# Fitting a minibinder to a MerR-type domain from Paenibacillus

A surface that mixes hydrocarbon with charge poses a double problem: a binder must cover the nonpolar patches without stranding the neighbouring charges away from water. This site, on an HTH merR-type domain-containing protein from Paenibacillus, is such a surface, with leucines and isoleucines set among arginines, glutamines and acidic residues. The binder is an 88-residue minibinder. Every structure and every effect on binding described here is predicted by computation, not measured.

Target sequence: MLSYILDGAASLLGLTPLELKQYLQDGDSIRHIAEHQGFSAAQFSEQLLEHISMTLKEAQTSGQITQRRHEDDLQLARQQIERLVDIHEDQEF

Starting binder sequence: SSIEEIRRLAAELREVGRRLADILRFYPQARARLEEILEEARRRGDIEEAEEIELIMDELEFFVWIEALRNYRRKKRLEKELRRALAR

Backbone model:
Amino acid sequence: MLSYILDGAASLLGLTPLELKQYLQDGDSIRHIAEHQGFSAAQFSEQLLEHISMTLKEAQTSGQITQRRHEDDLQLARQQIERLVDIHEDQEF
Amino acid sequence: SSIEEIRRLAAELREVGRRLADILRFYPQARARLEEILEEARRRGDIEEAEEIELIMDELEFFVWIEALRNYRRKKRLEKELRRALAR
């Protein structure tokens, strides 16, 4: 799941997965990168979730996963996308 | 003042380093045990349990990745602050 989300996010941002990881390690955020490219955070999150949803739908249609697994994975992806986009700098230190 | 700041930053940097090391030590051990439990569930043909374990492994991986990233970013920031304090 995590690798699918990160790969999808990088693709939507026009980055390789390694480039996205480097930006995050350097203190940037997916929210900030996406907003710089003209996305709102909500628009980016919605498009990323749609990308994951299409992947899960294809897996269900091909019999790789059950409908229950698809629904559980989609709920998990929604939660993980929200946390990923909203990663904040730790300002408490 | 300057020495007190350096001492504080060094202590915070040691703590962040310890947390990052703990996370990186914890995850492989936890994942390996979950993989053993997953294989046993599959051998029993317990598809429902196997899917639950896979979701737990996904949640764990995400949590560990986020916490490692947050601690890494904090470590880098503290390193910059310490270098500045030492240059004063």
């Amino acid at each position: 799941m995590l690798s699918y989300i990160l790969d999808g996010a990088a693709s939507l941002l026009g980055l390789t997965p390694l480039e996205l990881k480097q930006y995050l390690q350097d203190g940037d955020s997916i929210r900030h990168i996406a907003e710089h490219q003209g996305f709102s955070a909500a628009q980016f999150s919605e498009q990323l979730l749609e990308h994951i949803s299409m992947t899960l739908k294809e897996a269900q249609t091909s019999g790789q996963i059950t409908q229950r697994r698809h629904e559980d994975d989609l709920q998990l992806a929604r939660q993980q996308i929200e946390r990923l986009v909203d990663i904040h700098e730790d300002q408490e230190f | 003042s300057s020495i007190e700041e350096i001492r504080r930053l060094a202590a915070e940097l040691r703590e962040v380093g310890r947390r990052l090391a703990d996370i990186l030590r914890f995850y492989p051990q936890a994942r390996a045990r979950l993989e053993e439990i997953l294989e046993e569930a599959r051998r029993r043909g317990d598809i429902e349990e196997a899917e639950e374990i896979e979701l737990i492994m996904d949640e764990l991986e995400f949590f560990v990745w986020i916490e490692a990233l947050r601690n890494y970013r904090r470590k880098k920031r503290l390193e910059k602050e310490l270098r500045r304090a030492l240059a004063r």

The binder meets the target with its second helix. In the middle, its Phe62, Trp65, Ile66 and Leu69 cover a patch formed by target Leu2, Leu6, Leu24, Leu84 and Ile87. On either side, binder Glu54 pairs with target Arg69, and binder Arg77 with target Glu89. Each variant is made from the running best, initially this design, and compared with it. All mutations are in the binder.

## Leu55Val/Glu59Asp/Leu69Glu

Leu55Val/Glu59Asp/Leu69Glu is predicted to weaken binding greatly, and yields no reliable complex. Binder Leu69 normally rests against target Leu24, Gln25 and Ile87, where a carboxylate would probably be costly to bury. The other mutations shorten side chains that reach target Asp72 and Leu76, so they may contribute too.

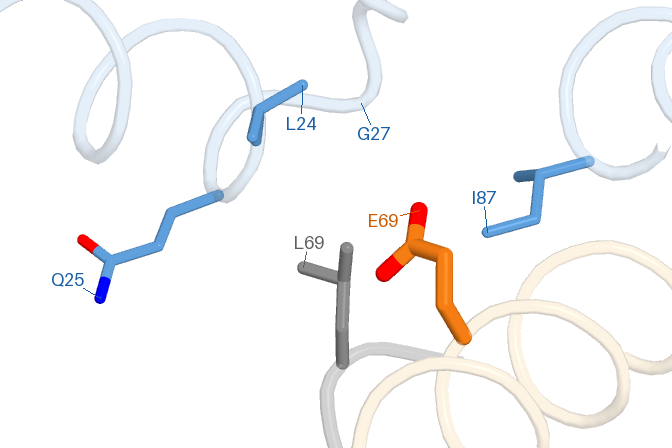
Leu69Glu with target Leu24, Gln25, Gly27 and Ile87; in the close-ups, the old side chain is gray, the new one orange and the target's residues blue. Only one of the repeated predictions is pictured each time, with dashes for its possible hydrogen bonds; the discussion ignores those that don't recur across predictions.

## Glu52Asn/Glu54Asp/Arg74Phe/Leu78Val

The calculation strongly disfavors Glu52Asn/Glu54Asp/Arg74Phe/Leu78Val and cannot place it with confidence. Aspartate keeps the charge of binder Glu54 but may be too short for the salt bridge to target Arg69. The arginine lying against target Phe93 is also replaced. Binder positions 52 and 78 have no steady target contact, though asparagine and valine generally suit helices less well.

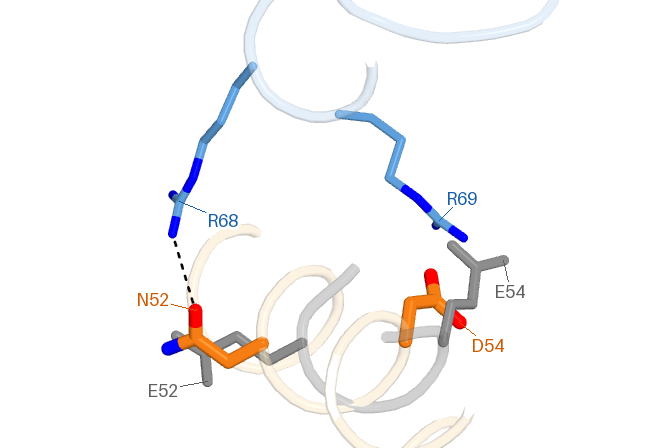
Glu54Asp and Glu52Asn with target Arg68 and Arg69.

## Glu48Asp/Glu51Thr/Glu59Asn

Glu48Asp/Glu51Thr/Glu59Asn scores below the running best. Binder Glu51 lies along target Arg69, whereas threonine only grazes target Asp72. Asn59 likewise trades contact with target Leu76 for a light brush against it and Gln80, and binder Asp58 loses target Met1. Position 48 stays out of contact. The shorter side chains appear to lack the necessary reach.

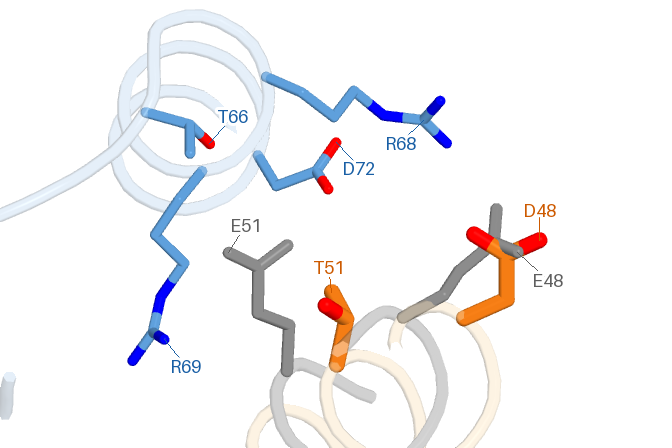
Glu51Thr and Glu48Asp with target Thr66, Arg68, Arg69 and Asp72.

## Phe62Tyr/Trp65Gly/Tyr72His/Arg73His

With Phe62Tyr/Trp65Gly/Tyr72His/Arg73His, the modelled interface deteriorates sharply, leaving no dependable arrangement. Glycine removes the ring that covers target Leu2, Leu6, Leu24 and Leu84 and tends to loosen a helix, making it a plausible cause. However, the variant also adds a hydroxyl to the adjacent aromatic ring and replaces residues that contact target Gln25 and the backbone around Gly27.

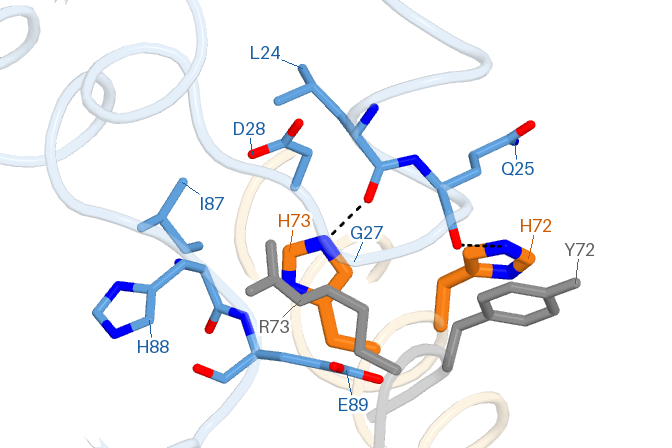
Arg73His and Tyr72His with target Leu24, Gln25, Gly27, Asp28 and Glu89.

## Glu51Phe/Glu54Phe/Leu69Phe/Arg74Ser

Glu51Phe/Glu54Phe/Leu69Phe/Arg74Ser comes out far behind in the prediction, with its position on the target unresolved. Both glutamates beside target Arg69 become rings, which cannot supply a salt bridge. Phe69 may also crowd the space by target Leu24 and Ile87, while Ser74 offers little to target Phe93.

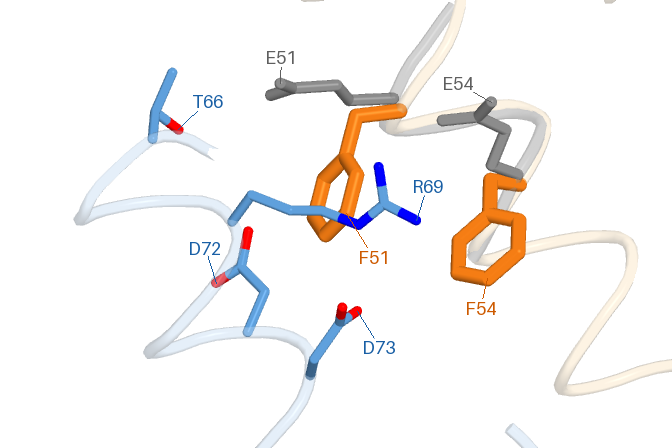
Glu51Phe and Glu54Phe, laid onto the earlier design's pose, with target Thr66, Arg69, Asp72 and Asp73.

## Glu54Gln/Leu55Gln/Asp58Met/Leu69Phe

Predicted binding is much weaker for Glu54Gln/Leu55Gln/Asp58Met/Leu69Phe, and the model does not settle on a complex. Methionine removes the charge that binder Asp58 holds near target Asp73, which might be expected to help. Any benefit is hidden in a variant that also neutralizes the partner of target Arg69, makes position 55 polar and enlarges binder Leu69.

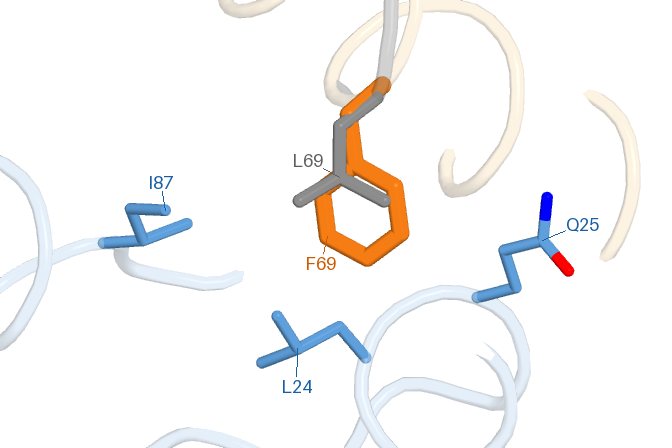
Leu69Phe, laid onto the earlier design's pose, with target Leu24, Gln25 and Ile87.

## Glu48Lys/Arg74Glu/Arg77Tyr

Glu48Lys/Arg74Glu/Arg77Tyr scores far below the running best and docks unreliably, although the nonpolar centre is untouched. Tyrosine cannot keep the salt bridge from binder Arg77 to target Glu89, and Glu74 brings negative charge toward that acidic stretch. Charge mismatch is a reasonable inference, though the reversal at non-contacting position 48 could also matter.

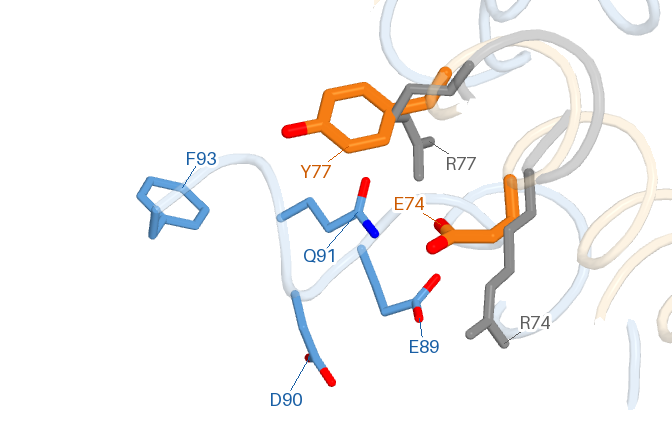
Arg77Tyr and Arg74Glu with target Glu89, Asp90, Gln91 and Phe93.

## Glu54Gln/Glu61Arg/Leu78Phe

Glu54Gln/Glu61Arg/Leu78Phe is heavily disfavored by the calculation, which finds no convincing fit. Glutamine has the reach of binder Glu54 but lacks the charge to pair with target Arg69. Arg61 reverses a charge beside target Leu2, and Phe78 adds bulk outside the interface. Their effects cannot be separated.

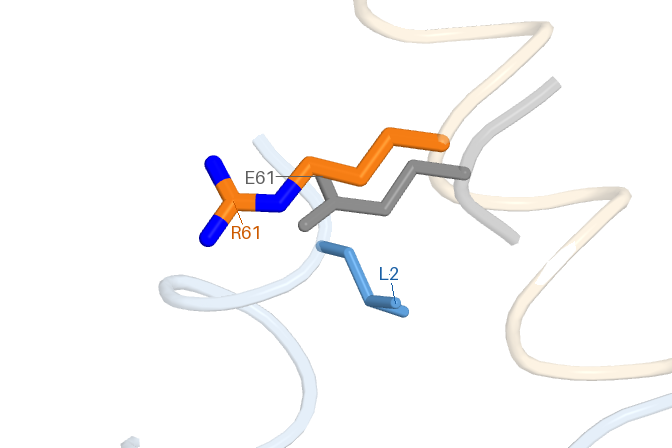
Glu61Arg with target Leu2.

## Glu48Lys/Glu61Asp/Leu69Phe

For Glu48Lys/Glu61Asp/Leu69Phe the prediction is a large loss of binding, with no trustworthy geometry. Aspartate shortens the side chain that meets target Leu2, and position 48 reverses charge away from the contact surface. The recurrence of Leu69Phe suggests that a rigid ring fits poorly among target Leu24, Gln25 and Ile87, but it is never tested alone.

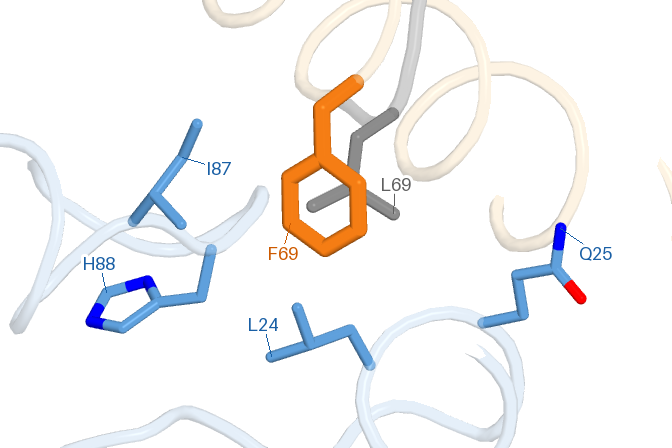
Leu69Phe with target Leu24, Gln25, Ile87 and His88.

## Leu55Phe/Asp58Asn/Trp65Tyr/Arg70Lys

Leu55Phe/Asp58Asn/Trp65Tyr/Arg70Lys is predicted to strengthen binding and becomes the running best, with all four mutations carried forward. Phe55 keeps leucine's contact with target Asp72 and extends to Leu76. Asn58 still touches target Met1, but no longer sets a negative charge near Asp73. Binder Glu51 also gains a hydrogen bond to the backbone of target Thr66.

There are apparent costs. Tyr65 retains target Leu2 and Leu6 but gives up Leu24 and Leu84, and Lys70 brings positive charge near target Arg83 where arginine had no steady contact. Broader packing and relief of repulsion plausibly outweigh these, although no single mutation can take the credit.

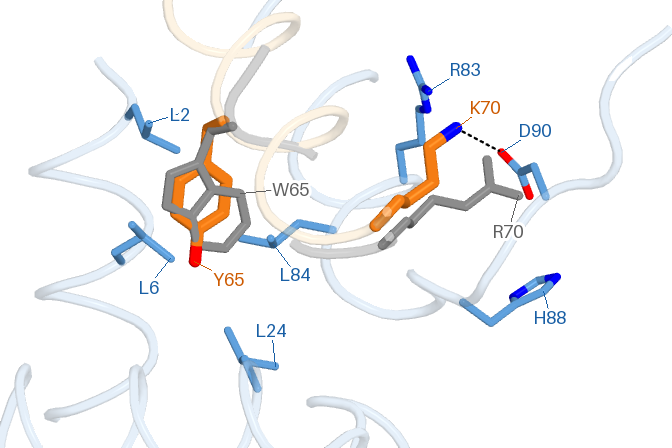
Trp65Tyr and Arg70Lys with target Leu2, Leu6, Leu24, Arg83 and Leu84.

## Tyr72Gly/Arg73Gln/Arg77Gln

Tyr72Gly/Arg73Gln/Arg77Gln falls far behind the new running best in the prediction. Gly72 abandons target Gln25, and Gln77 loses the salt bridge to target Glu89. Binder Arg73 hydrogen-bonds to the backbone of target Leu24, Asp28 and Ile87; glutamine keeps only the bond to Leu24, while touching Gly27 and His88. Binder Lys76 gains a bond to the Gln25 backbone, but distant Glu51 lets go of target Thr66. Both ends of the interface appear to loosen.

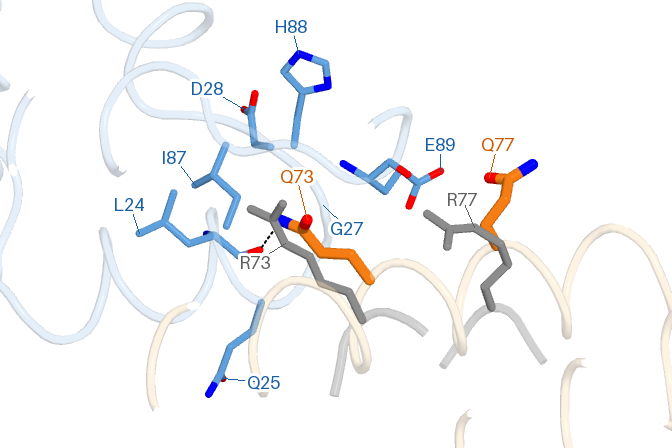
Arg73Gln and Arg77Gln with target Leu24, Gly27, Asp28, Ile87, His88 and Glu89.

## Tyr65Ile/Ile66Ser/Lys70Met/Tyr72Trp

The modelled interface deteriorates severely with Tyr65Ile/Ile66Ser/Lys70Met/Tyr72Trp, and its placement becomes uncertain. The ring over target Leu2 and Leu6 is gone, and a small polar serine replaces the partner of target Ile87. Thinner nonpolar cover may outweigh any relief from removing the charge near target Arg83. The effect of a larger ring beside target Gln25 is unknown.

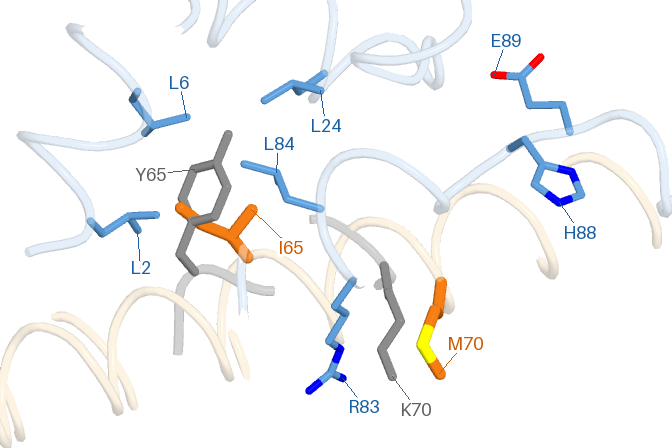
Tyr65Ile and Lys70Met with target Leu2, Leu6, Leu24, Arg83 and Leu84.

## Glu59Val/Phe62Thr/Ile66Tyr/Arg73Ser

Glu59Val/Phe62Thr/Ile66Tyr/Arg73Ser is expected to weaken binding substantially, and no credible complex emerges. Threonine probably cannot fill the space that binder Phe62 occupies among target Leu2, Gln80, Arg83 and Leu84, while Tyr66 may crowd target Ile87. Val59 and Ser73 also have less reach toward target Leu76 and Gly27, respectively.

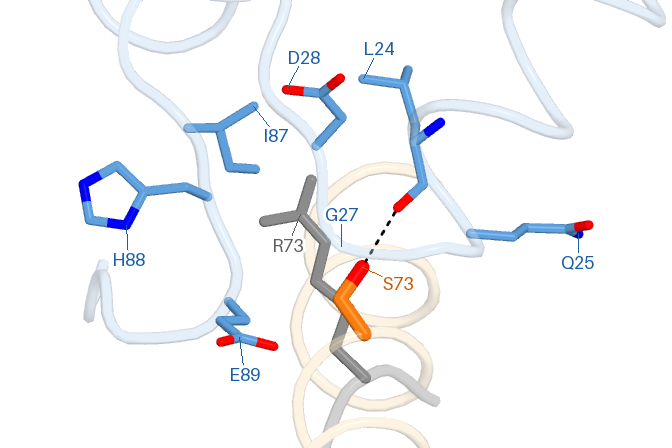
Arg73Ser with target Leu24, Gly27, Asp28 and Ile87.

## Leu69Phe/Lys70Arg/Tyr72Met/Arg74Asn

Leu69Phe/Lys70Arg/Tyr72Met/Arg74Asn scores far below the running best, without a well-defined binding mode. Arg70 restores the starting residue, Met72 replaces the ring against target Gln25, and Asn74 replaces an arginine that now only skims target Glu89. Suspicion again falls on Phe69 beside target Leu24 and Ile87, since every variant carrying it fares badly.

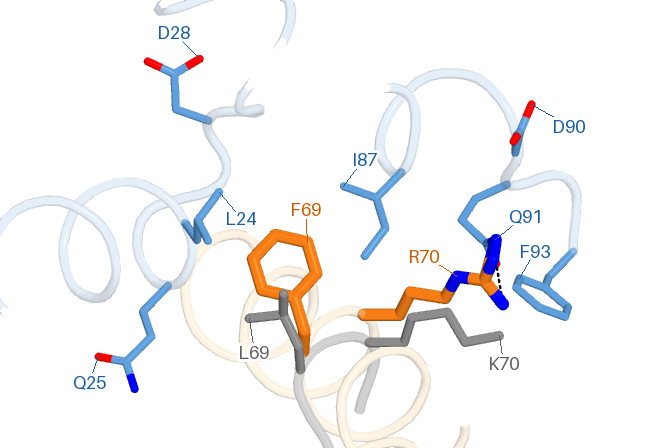
Leu69Phe and Lys70Arg with target Leu24, Gln25, Asp28, Ile87 and Asp90.

## Met57Leu/Ile66Val/Tyr72Gln/Arg77Ala

The calculation strongly disfavors Met57Leu/Ile66Val/Tyr72Gln/Arg77Ala. Position 57 stays out of contact and Val66 still meets target Ile87, but Gln72 makes only glancing contact with target Gln25. Ala77 exchanges the salt bridge to target Glu89 for a faint touch on Phe93, and binder Glu51 loses target Thr66.

Elsewhere, binder Asn58 reaches target Leu76, and Glu59 bonds to target Gln80 and Arg83. The helix may have shifted, gaining in the middle at the expense of its ends.

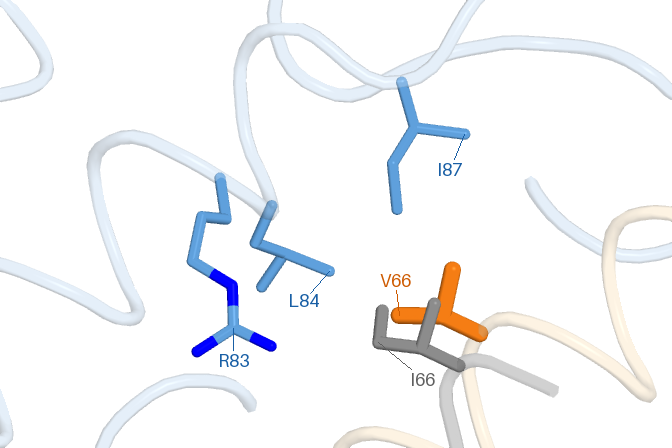
Ile66Val with target Arg83, Leu84 and Ile87.

## Phe63Glu/Tyr72Gln/Arg73Ile

Phe63Glu/Tyr72Gln/Arg73Ile comes out ahead in the prediction, and all three mutations are kept. Binder Phe63 has no steady target contact, whereas glutamate forms a salt bridge with target Arg83, and Lys70 no longer sits close to that arginine. Gln72 replaces ring contact with a hydrogen bond to target Gln25. The same mutation appears in the preceding, disfavored variant, so its value may depend on its neighbours.

Ile73 gives up arginine's backbone hydrogen bonds and rests against target Gly27 and Glu89, while binder Phe62 loses target Leu2. The new polar pairings plausibly compensate, but none is isolated.

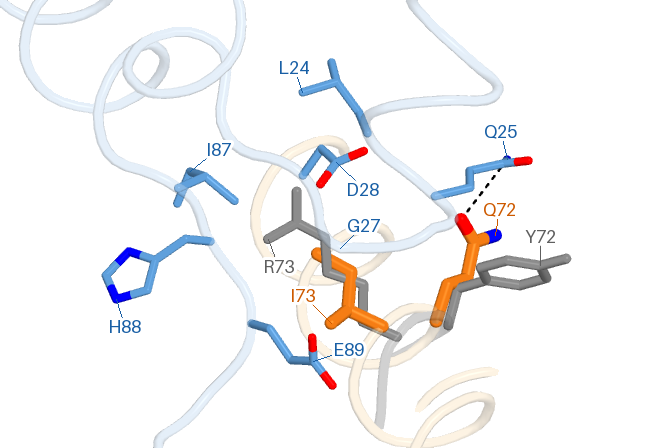
Arg73Ile and Tyr72Gln with target Leu24, Gln25, Gly27, Asp28 and Glu89.

## What the target asks of a binder

The best design overall carries Leu55Phe/Asp58Asn/Phe63Glu/Trp65Tyr/Arg70Lys/Tyr72Gln/Arg73Ile. It scores far above the start, and its interface is modelled with confidence.

Final binder sequence: SSIEEIRRLAAELREVGRRLADILRFYPQARARLEEILEEARRRGDIEEAEEIEFIMNELEFEVYIEALKNQIRKKRLEKELRRALAR

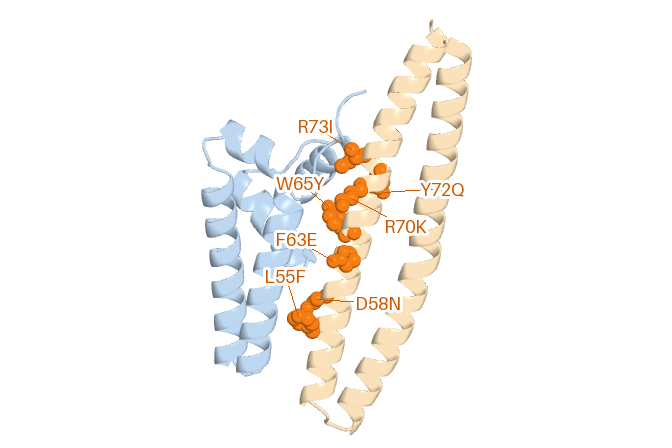
The whole final complex, with the target pale blue, the binder pale orange and side chains that differ from the start as orange spheres.

The predictions favor a closely fitted nonpolar centre: binder Phe62 against target Gln80, Arg83 and Leu84, an aromatic ring at 65 over Leu2 and Leu6, and aliphatic Ile66 and Leu69 against Ile87, with Leu69 also covering Leu24. Binder Phe55 extends this cover to target Leu76.

Around that centre, they favor matched polar partners: long acidic side chains at binder 51, 54 and 63 for target Thr66, Arg69 and Arg83, a neutral amide at 58 near Asp73, Gln72 for Gln25, and Lys76 for Asp26. Position 73 can give up backbone hydrogen bonds, at least as isoleucine in this combination.

The disfavored variants caution against a charge or ring at binder 69, small residues at 62 or 65, shortening or neutralizing Glu54, and removing Arg77, even though its salt bridge is absent from the final model. Because mutations always come in groups, each of these preferences remains an inference.